# Designing a minibinder against a ribonuclease P protein

The target was the protein component of *Brevibacillus* ribonuclease P, the enzyme that trims the 5′ ends of precursor tRNAs.

Target sequence: MHRSHRLKKNEHFQSVFQRGSSAANKQFVLYSAKQEGQAAFRAGISVSKKIGNAVIRNRVKRLIREAVARLETVIPRGLDLVIIARPGVETMTLEAIEQSLLHVMKRAKVIKQAPVHNGKRG

Starting sequence of the 88-residue minibinder: QKFDMSSVSDAEQVVRVLQRAKARHSNDRRISRILTGAIILLALLRHATPEERREDGGGKGVSDDFEEEPSGSVSVAEIRDFAEAVAQ

This is the structural model for those sequences.
């Protein structure tokens, strides 16, 4: 995940919690909020300490950063996201993490929605 | 002592106490870090399965990955102790 897509620090995360909405699936809790402008999206990553020791947690964060990078093109501008990983994520492959993130992002309605007519009128 | 992170209601009270402390000390990085940890734990509780809630009543805390990763770990005990101190 490129540095320009990283949520800076505590205050931005706190703002996402206060202003945003949440969705969850088995592996993730996702909070999202609109930015005041239309800058590139930003994402912060947090993991439950129940997933393992620091080595395991750091690997999971790295896999999540890579999965988000793979999903960059489908995430709208002007969003701040907080991704919270739940126990069980530590056993997953990168591809499984990516699919689970896509799933929760769809539930949160933070994926670029193709116009309803594109798929049906073409 | 009297604060707990094992239920949504208790965690919401902790977050409220910490938010008030942050308003009084807006430049304090420790308060901001503790508040963020509490909010993340509240988020996990709001979506926890009954099994997750029953197992340990709040877990071990959280580790975040904000811009400069080195500072991203907060324990439940640290959050509770700080909330109790600032509520007095």

The site on the target combined a hydrophobic patch (F13, F17, V29, Y31, I84), an exposed strand edge (I45 to S48) and several basic residues (K49, K50, K61, R65, R86). The binder laid helix 2 across the patch, paired strand 1 with the edge and met some of the positive charges with helix 3.

All structures and binding changes here were computed from modelled interfaces, not measured. Each mutant carried substitutions in the binder and was compared with the baseline, the best design up to that point.

## 1. E69→K

Binder E69 sat in a loop, without lasting contact with the target. For the E69→K mutant, predicted binding was essentially unchanged. Lysine found no partner either, which probably explains why the charge reversal was tolerated. The starting design remained the baseline.

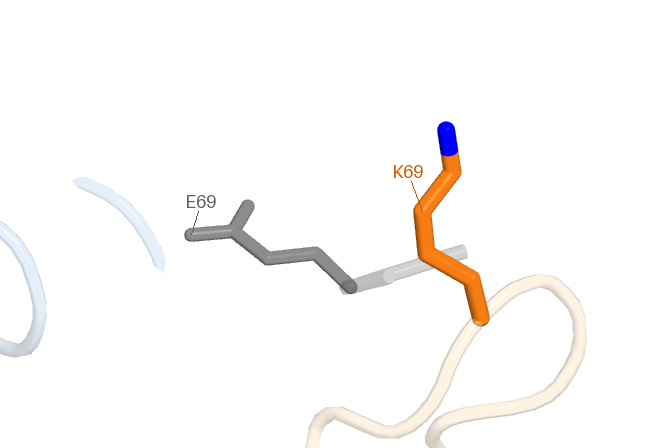
E69→K, with the old binder laid onto the new pose, the old side chain gray and the new one orange; target residues, blue elsewhere, are too distant to appear. These views use one predicted model apiece and draw its polar contacts as dashes; only those that persist from model to model count as bonds in the text.

## 2. S63→H

In strand 1, binder S63 hydrogen-bonded to target S46, V47 and K61 and rested against R57. Given S63→H, the binder was expected to bind about as well as before. Histidine only packed against target S46, and binder G61 and D64 lost contacts, while binder E68 reached target K8. That gain may have offset some of the losses. Serine was kept.

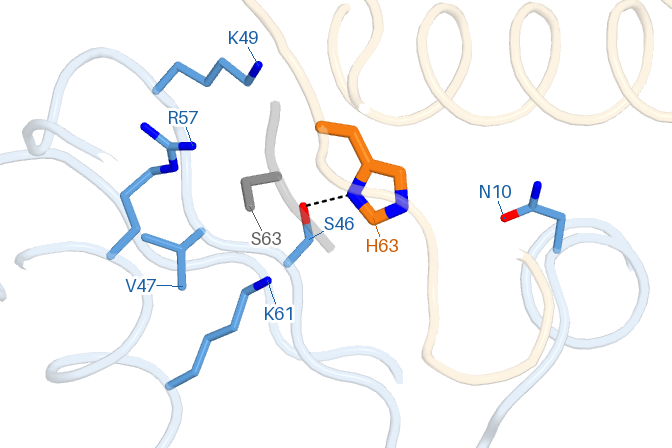
S63→H beside target N10, S46, V47, K49, R57 and K61.

## 3. D65→E

Binder D65, also in strand 1, paired its backbone with target I45 and formed a salt bridge with target R65. With D65→E, the modelled binder held the target much as before. The pose shifted, and glutamate made a backbone hydrogen bond and a salt bridge with target K49 instead. One arrangement apparently replaced another of similar worth, and the baseline stood.

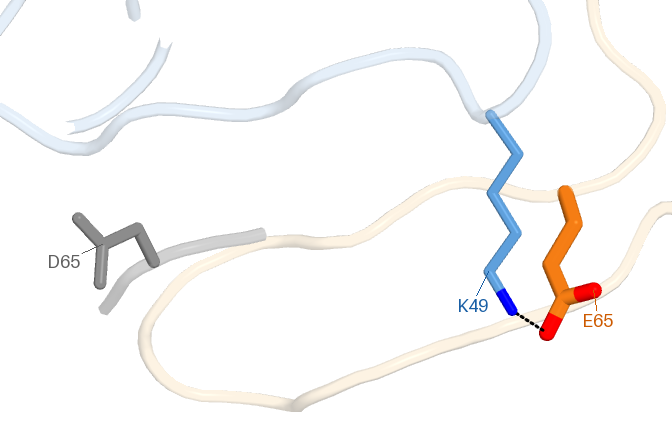
D65→E near target K49, with the old binder laid onto the new pose.

## 4. E52→D + S73→Y

Binder E52, in helix 3, formed a salt bridge with target R86, while S73, in strand 2, hydrogen-bonded to target K49. The pair appeared highly detrimental to predicted binding and was discarded. No reliable pose emerged, so the new contacts were unknown. Aspartate may have been too short to reach the arginine, or tyrosine too bulky, but the effects could not be separated.

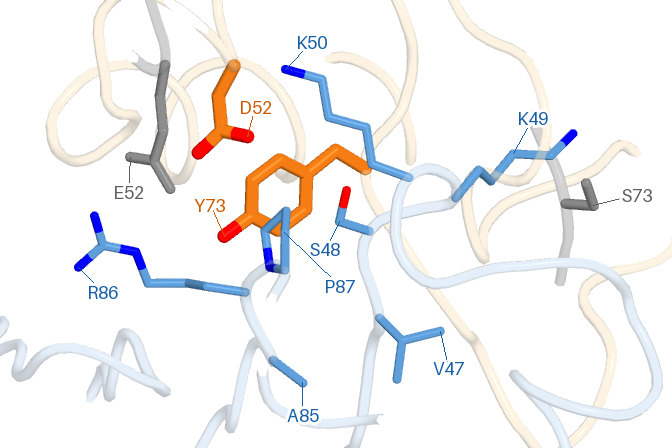
E52→D + S73→Y laid onto the earlier design's pose, near target V47 to K50 and A85 to P87.

## 5. F66→T

Binder F66, in the loop after strand 1, lay against target F13. For the F66→T mutant, the interface was predicted to bind better. Threonine only grazed target K8, and binder K60 gained contact with target K50. These contacts did not readily explain the improvement, though a smaller, polar residue may have let the loop settle more easily. This mutant became the baseline.

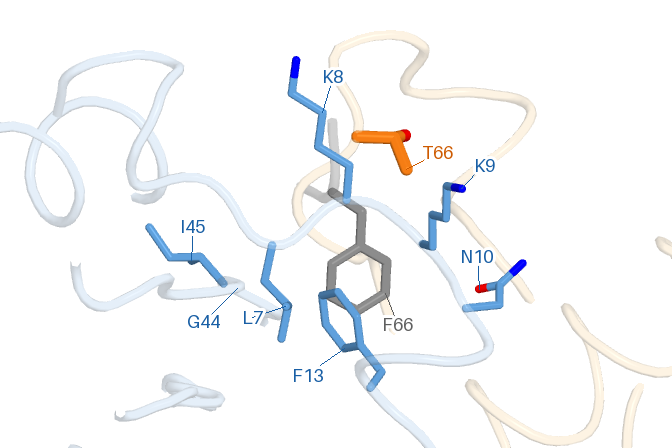
F66→T among target L7 to N10, F13, G44 and I45.

## 6. E52→R

In the new baseline, binder E52 had a backbone hydrogen bond with target K50 as well as its salt bridge to R86. Given E52→R, the binder was expected to bind far worse. Arginine made no stable contact, the pose moved, and binder L44, K60 and G61 lost contacts with target S48, K50 and K49, respectively. A positive charge was probably repelled where an acid of suitable reach had anchored helix 3. Glutamate stayed.

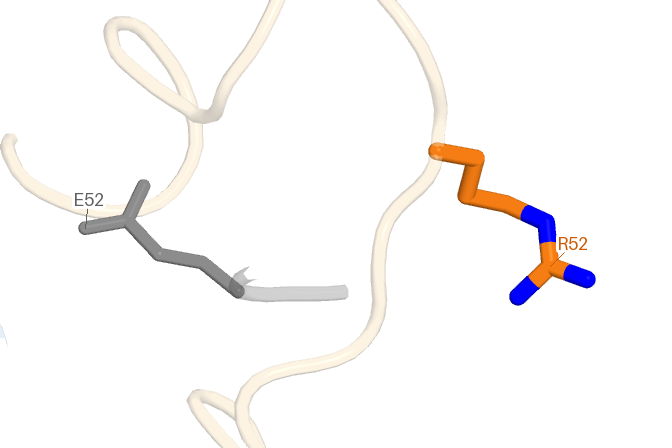
E52→R, with the old binder laid onto the new pose and no target residue near enough to draw.

## 7. R33→H + V62→Y

Binder R33, in helix 2, brushed target N10, and V62, in strand 1, brushed target S46, V47 and K49. With both substitutions, the binder was predicted to bind less avidly, and neither was kept. The new residues made the same faint contacts, but binder L44 lost target S48 and binder E52 lost its hydrogen bond to target K50. The larger tyrosine might have disturbed its surroundings, although histidine could also have been responsible.

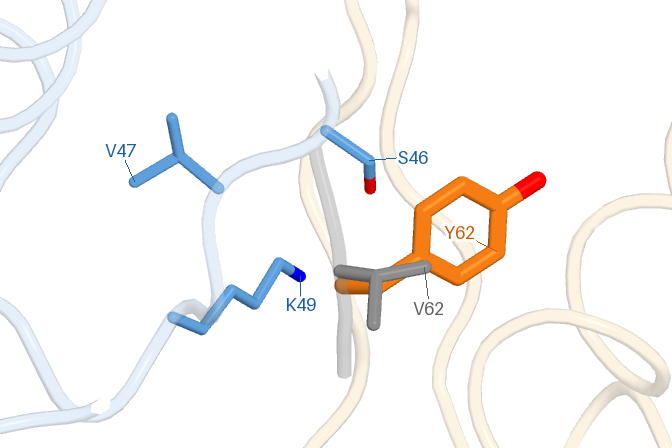
V62→Y beside target S46, V47 and K49.

## 8. D64→F

Binder D64, in strand 1, packed against target S46 and had a backbone hydrogen bond with target K61. D64→F appeared beneficial to computed binding. Phenylalanine kept the packing but not the hydrogen bond, while neighbouring binder D65 gained a salt bridge with target K61. A few contacts elsewhere were lost. The ring may have covered the target's strand better, leaving the lysine to pair with the remaining acid. D64→F joined F66→T in the baseline.

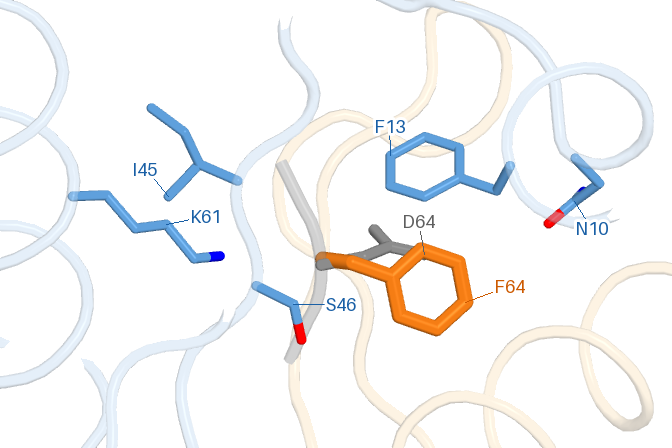
D64→F with target N10, F13, I45, S46 and K61.

## 9. S32→T + V62→Y

Binder S32, in helix 2, hydrogen-bonded to target E11 and Q14, while V62 skimmed target S46 to K49. For this double mutant, predicted binding was worse, and the baseline stood. Threonine packed against target N10 and kept the backbone bond with Q14 but lost serine's other hydrogen bonds; tyrosine again made only glancing contact. The lost bonds may have mattered. V62→Y was also suspect, having appeared in two unfavorable pairs, but neither pair isolated it.

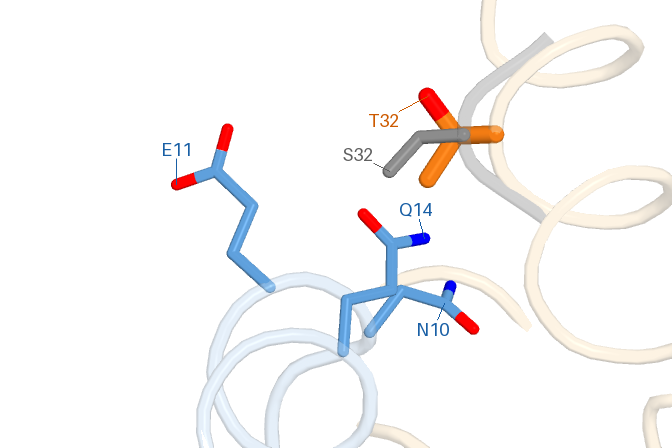
S32→T beside target N10, E11 and Q14.

## 10. E67→R

Binder loop residue E67 packed against target K8 and paired with its backbone. Given E67→R, the binder was expected to bind no differently. Arginine lost the packing but preserved the backbone hydrogen bond, which presumably depended little on side-chain charge. The substitution was not adopted.

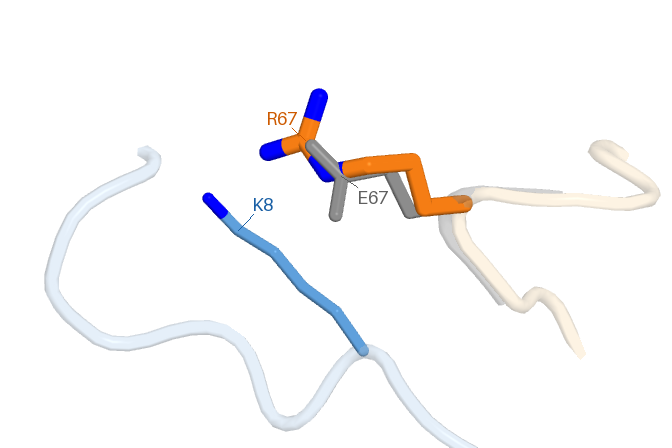
E67→R next to target K8.

## 11. S73→G

Binder S73 both hydrogen-bonded to and packed against target K49. With S73→G, modelled binding stayed about the same. Glycine scarcely reached the lysine, while binder S63 gained contact with it and binder T66 met target N10 and F13. The serine's hydrogen bond thus seemed dispensable, although that said nothing about room for a tyrosine. The baseline was unchanged.

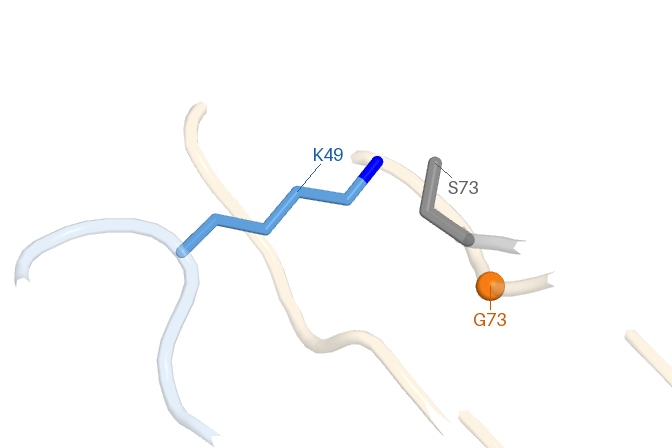
S73→G next to target K49.

## 12. A43→T

Binder A43, in helix 2, rested against target Y31 in the hydrophobic patch. A43→T appeared severely detrimental to predicted binding. Threonine touched target V29 and I84 as well as Y31, but binder H47 lost its hydrogen bond to target S22. A branched side chain probably crowded this spot or buried an unpaired hydroxyl: more contact need not mean a better fit. Alanine was retained.

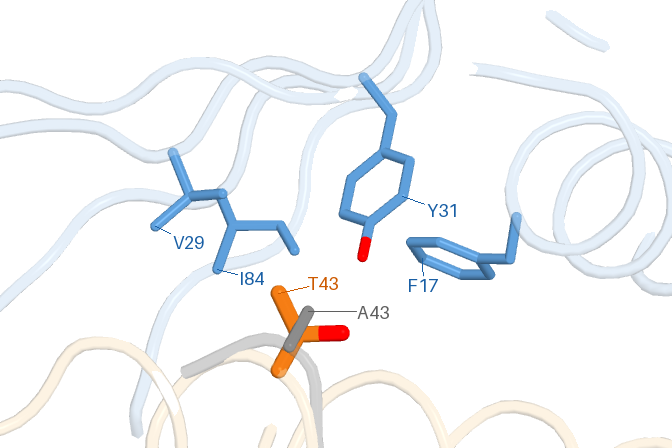
A43→T among target F17, V29, Y31 and I84.

## 13. I39→Q + G72→Q

Binder I39, in helix 2, packed against target F17, whereas G72, in strand 2, had no consistent partner. For this double mutant, the interface was predicted to bind better. Q39 lay against target Q14 and F17, Q72 hydrogen-bonded to target N10, and binder T36 lost its own bond to N10. Binder I40 and F64 gained contact with target F13, and binder D65 paired with the backbone of target I45. Glutamine, with its nonpolar stem and polar tip, may have suited the rim of the patch, but neither substitution could be credited alone. Both entered the baseline.

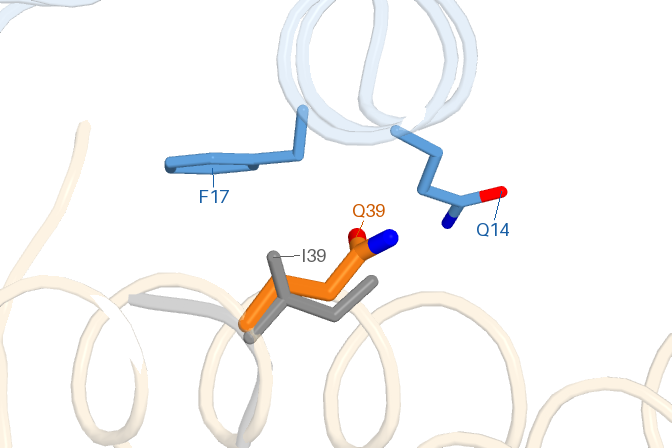
I39→Q beside target Q14 and F17.

## 14. S26→P

Binder S26 lay in a loop with no regular target contact. Given S26→P, the binder was expected to bind about as well. Proline just grazed target E11, and binder S63 gained a hydrogen bond to target R57. This peripheral loop apparently tolerated a stiffer residue, but the baseline kept serine.

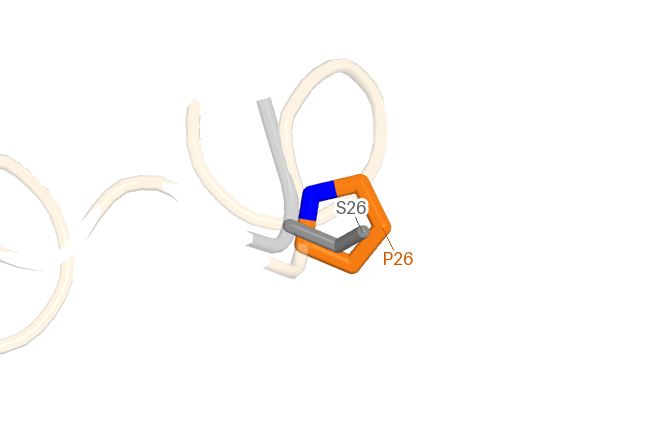
S26→P, with no target residue close enough to draw.

## 15. S71→E

Binder loop residue S71 lightly touched target N58 and K61. With S71→E, the binder was predicted to hold the target much as before. Glutamate hydrogen-bonded to target N58, perhaps merely replacing bonds to water. It was not carried forward.

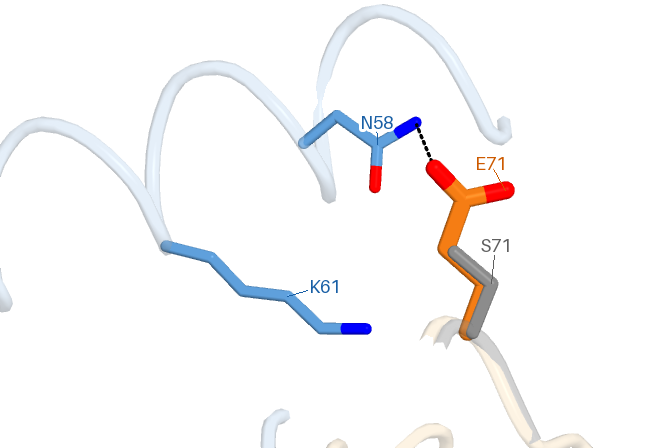
S71→E near target N58 and K61.

## 16. S71→N

The same serine, at the fringe of target N58 and K61, was changed to asparagine. S71→N appeared inconsequential for computed binding. The contacts stayed faint, suggesting that this position had little preference among the polar residues tried. The baseline stood.

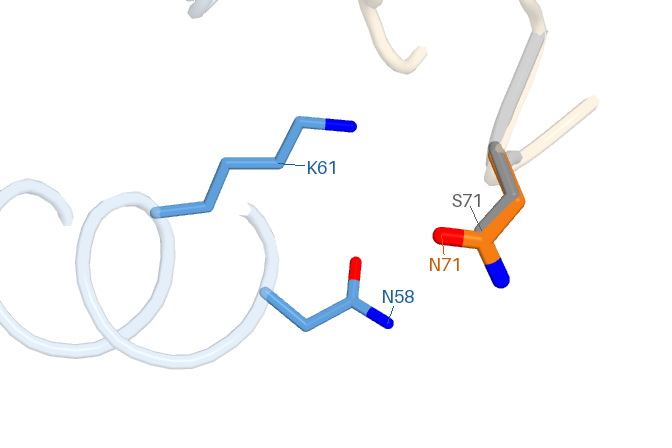
S71→N near target N58 and K61.

## What the target wanted from a binder

The best design was mutant 13, carrying I39→Q + D64→F + F66→T + G72→Q. It was predicted to bind far better than the start, with a confidently modelled interface.

Final sequence: QKFDMSSVSDAEQVVRVLQRAKARHSNDRRISRILTGAQILLALLRHATPEERREDGGGKGVSFDTEEEPSQSVSVAEIRDFAEAVAQ

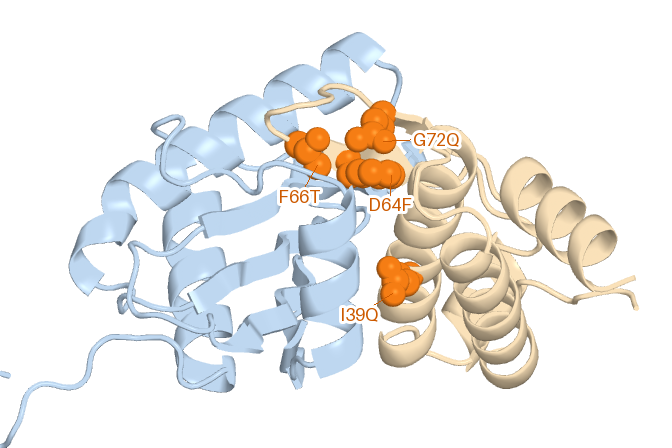
The final complex, with the target pale blue, the binder pale orange and side chains that differ from the start as orange spheres.

The predictions favored a helix 2 fitted closely to the target's hydrophobic patch, with nonpolar binder I40 and L44, a small alanine at 43, and hydrogen bonds from S32, T36 and H47. Along the target's strand edge, they favored backbone pairing through binder G61, S63 and D65, with phenylalanine at 64 and the smaller, polar threonine at 66. Glutamines at 39 and 72 were favored as a pair. Binder acids E52, D56 and D65 met the target's basic residues, with the clearest support for glutamate at 52.

The predictions argued against a positive charge at binder position 52, threonine's extra bulk and polarity at 43 and, less certainly, tyrosine at 62. They were largely indifferent to the substitutions tried at loop positions 26, 67, 69 and 71.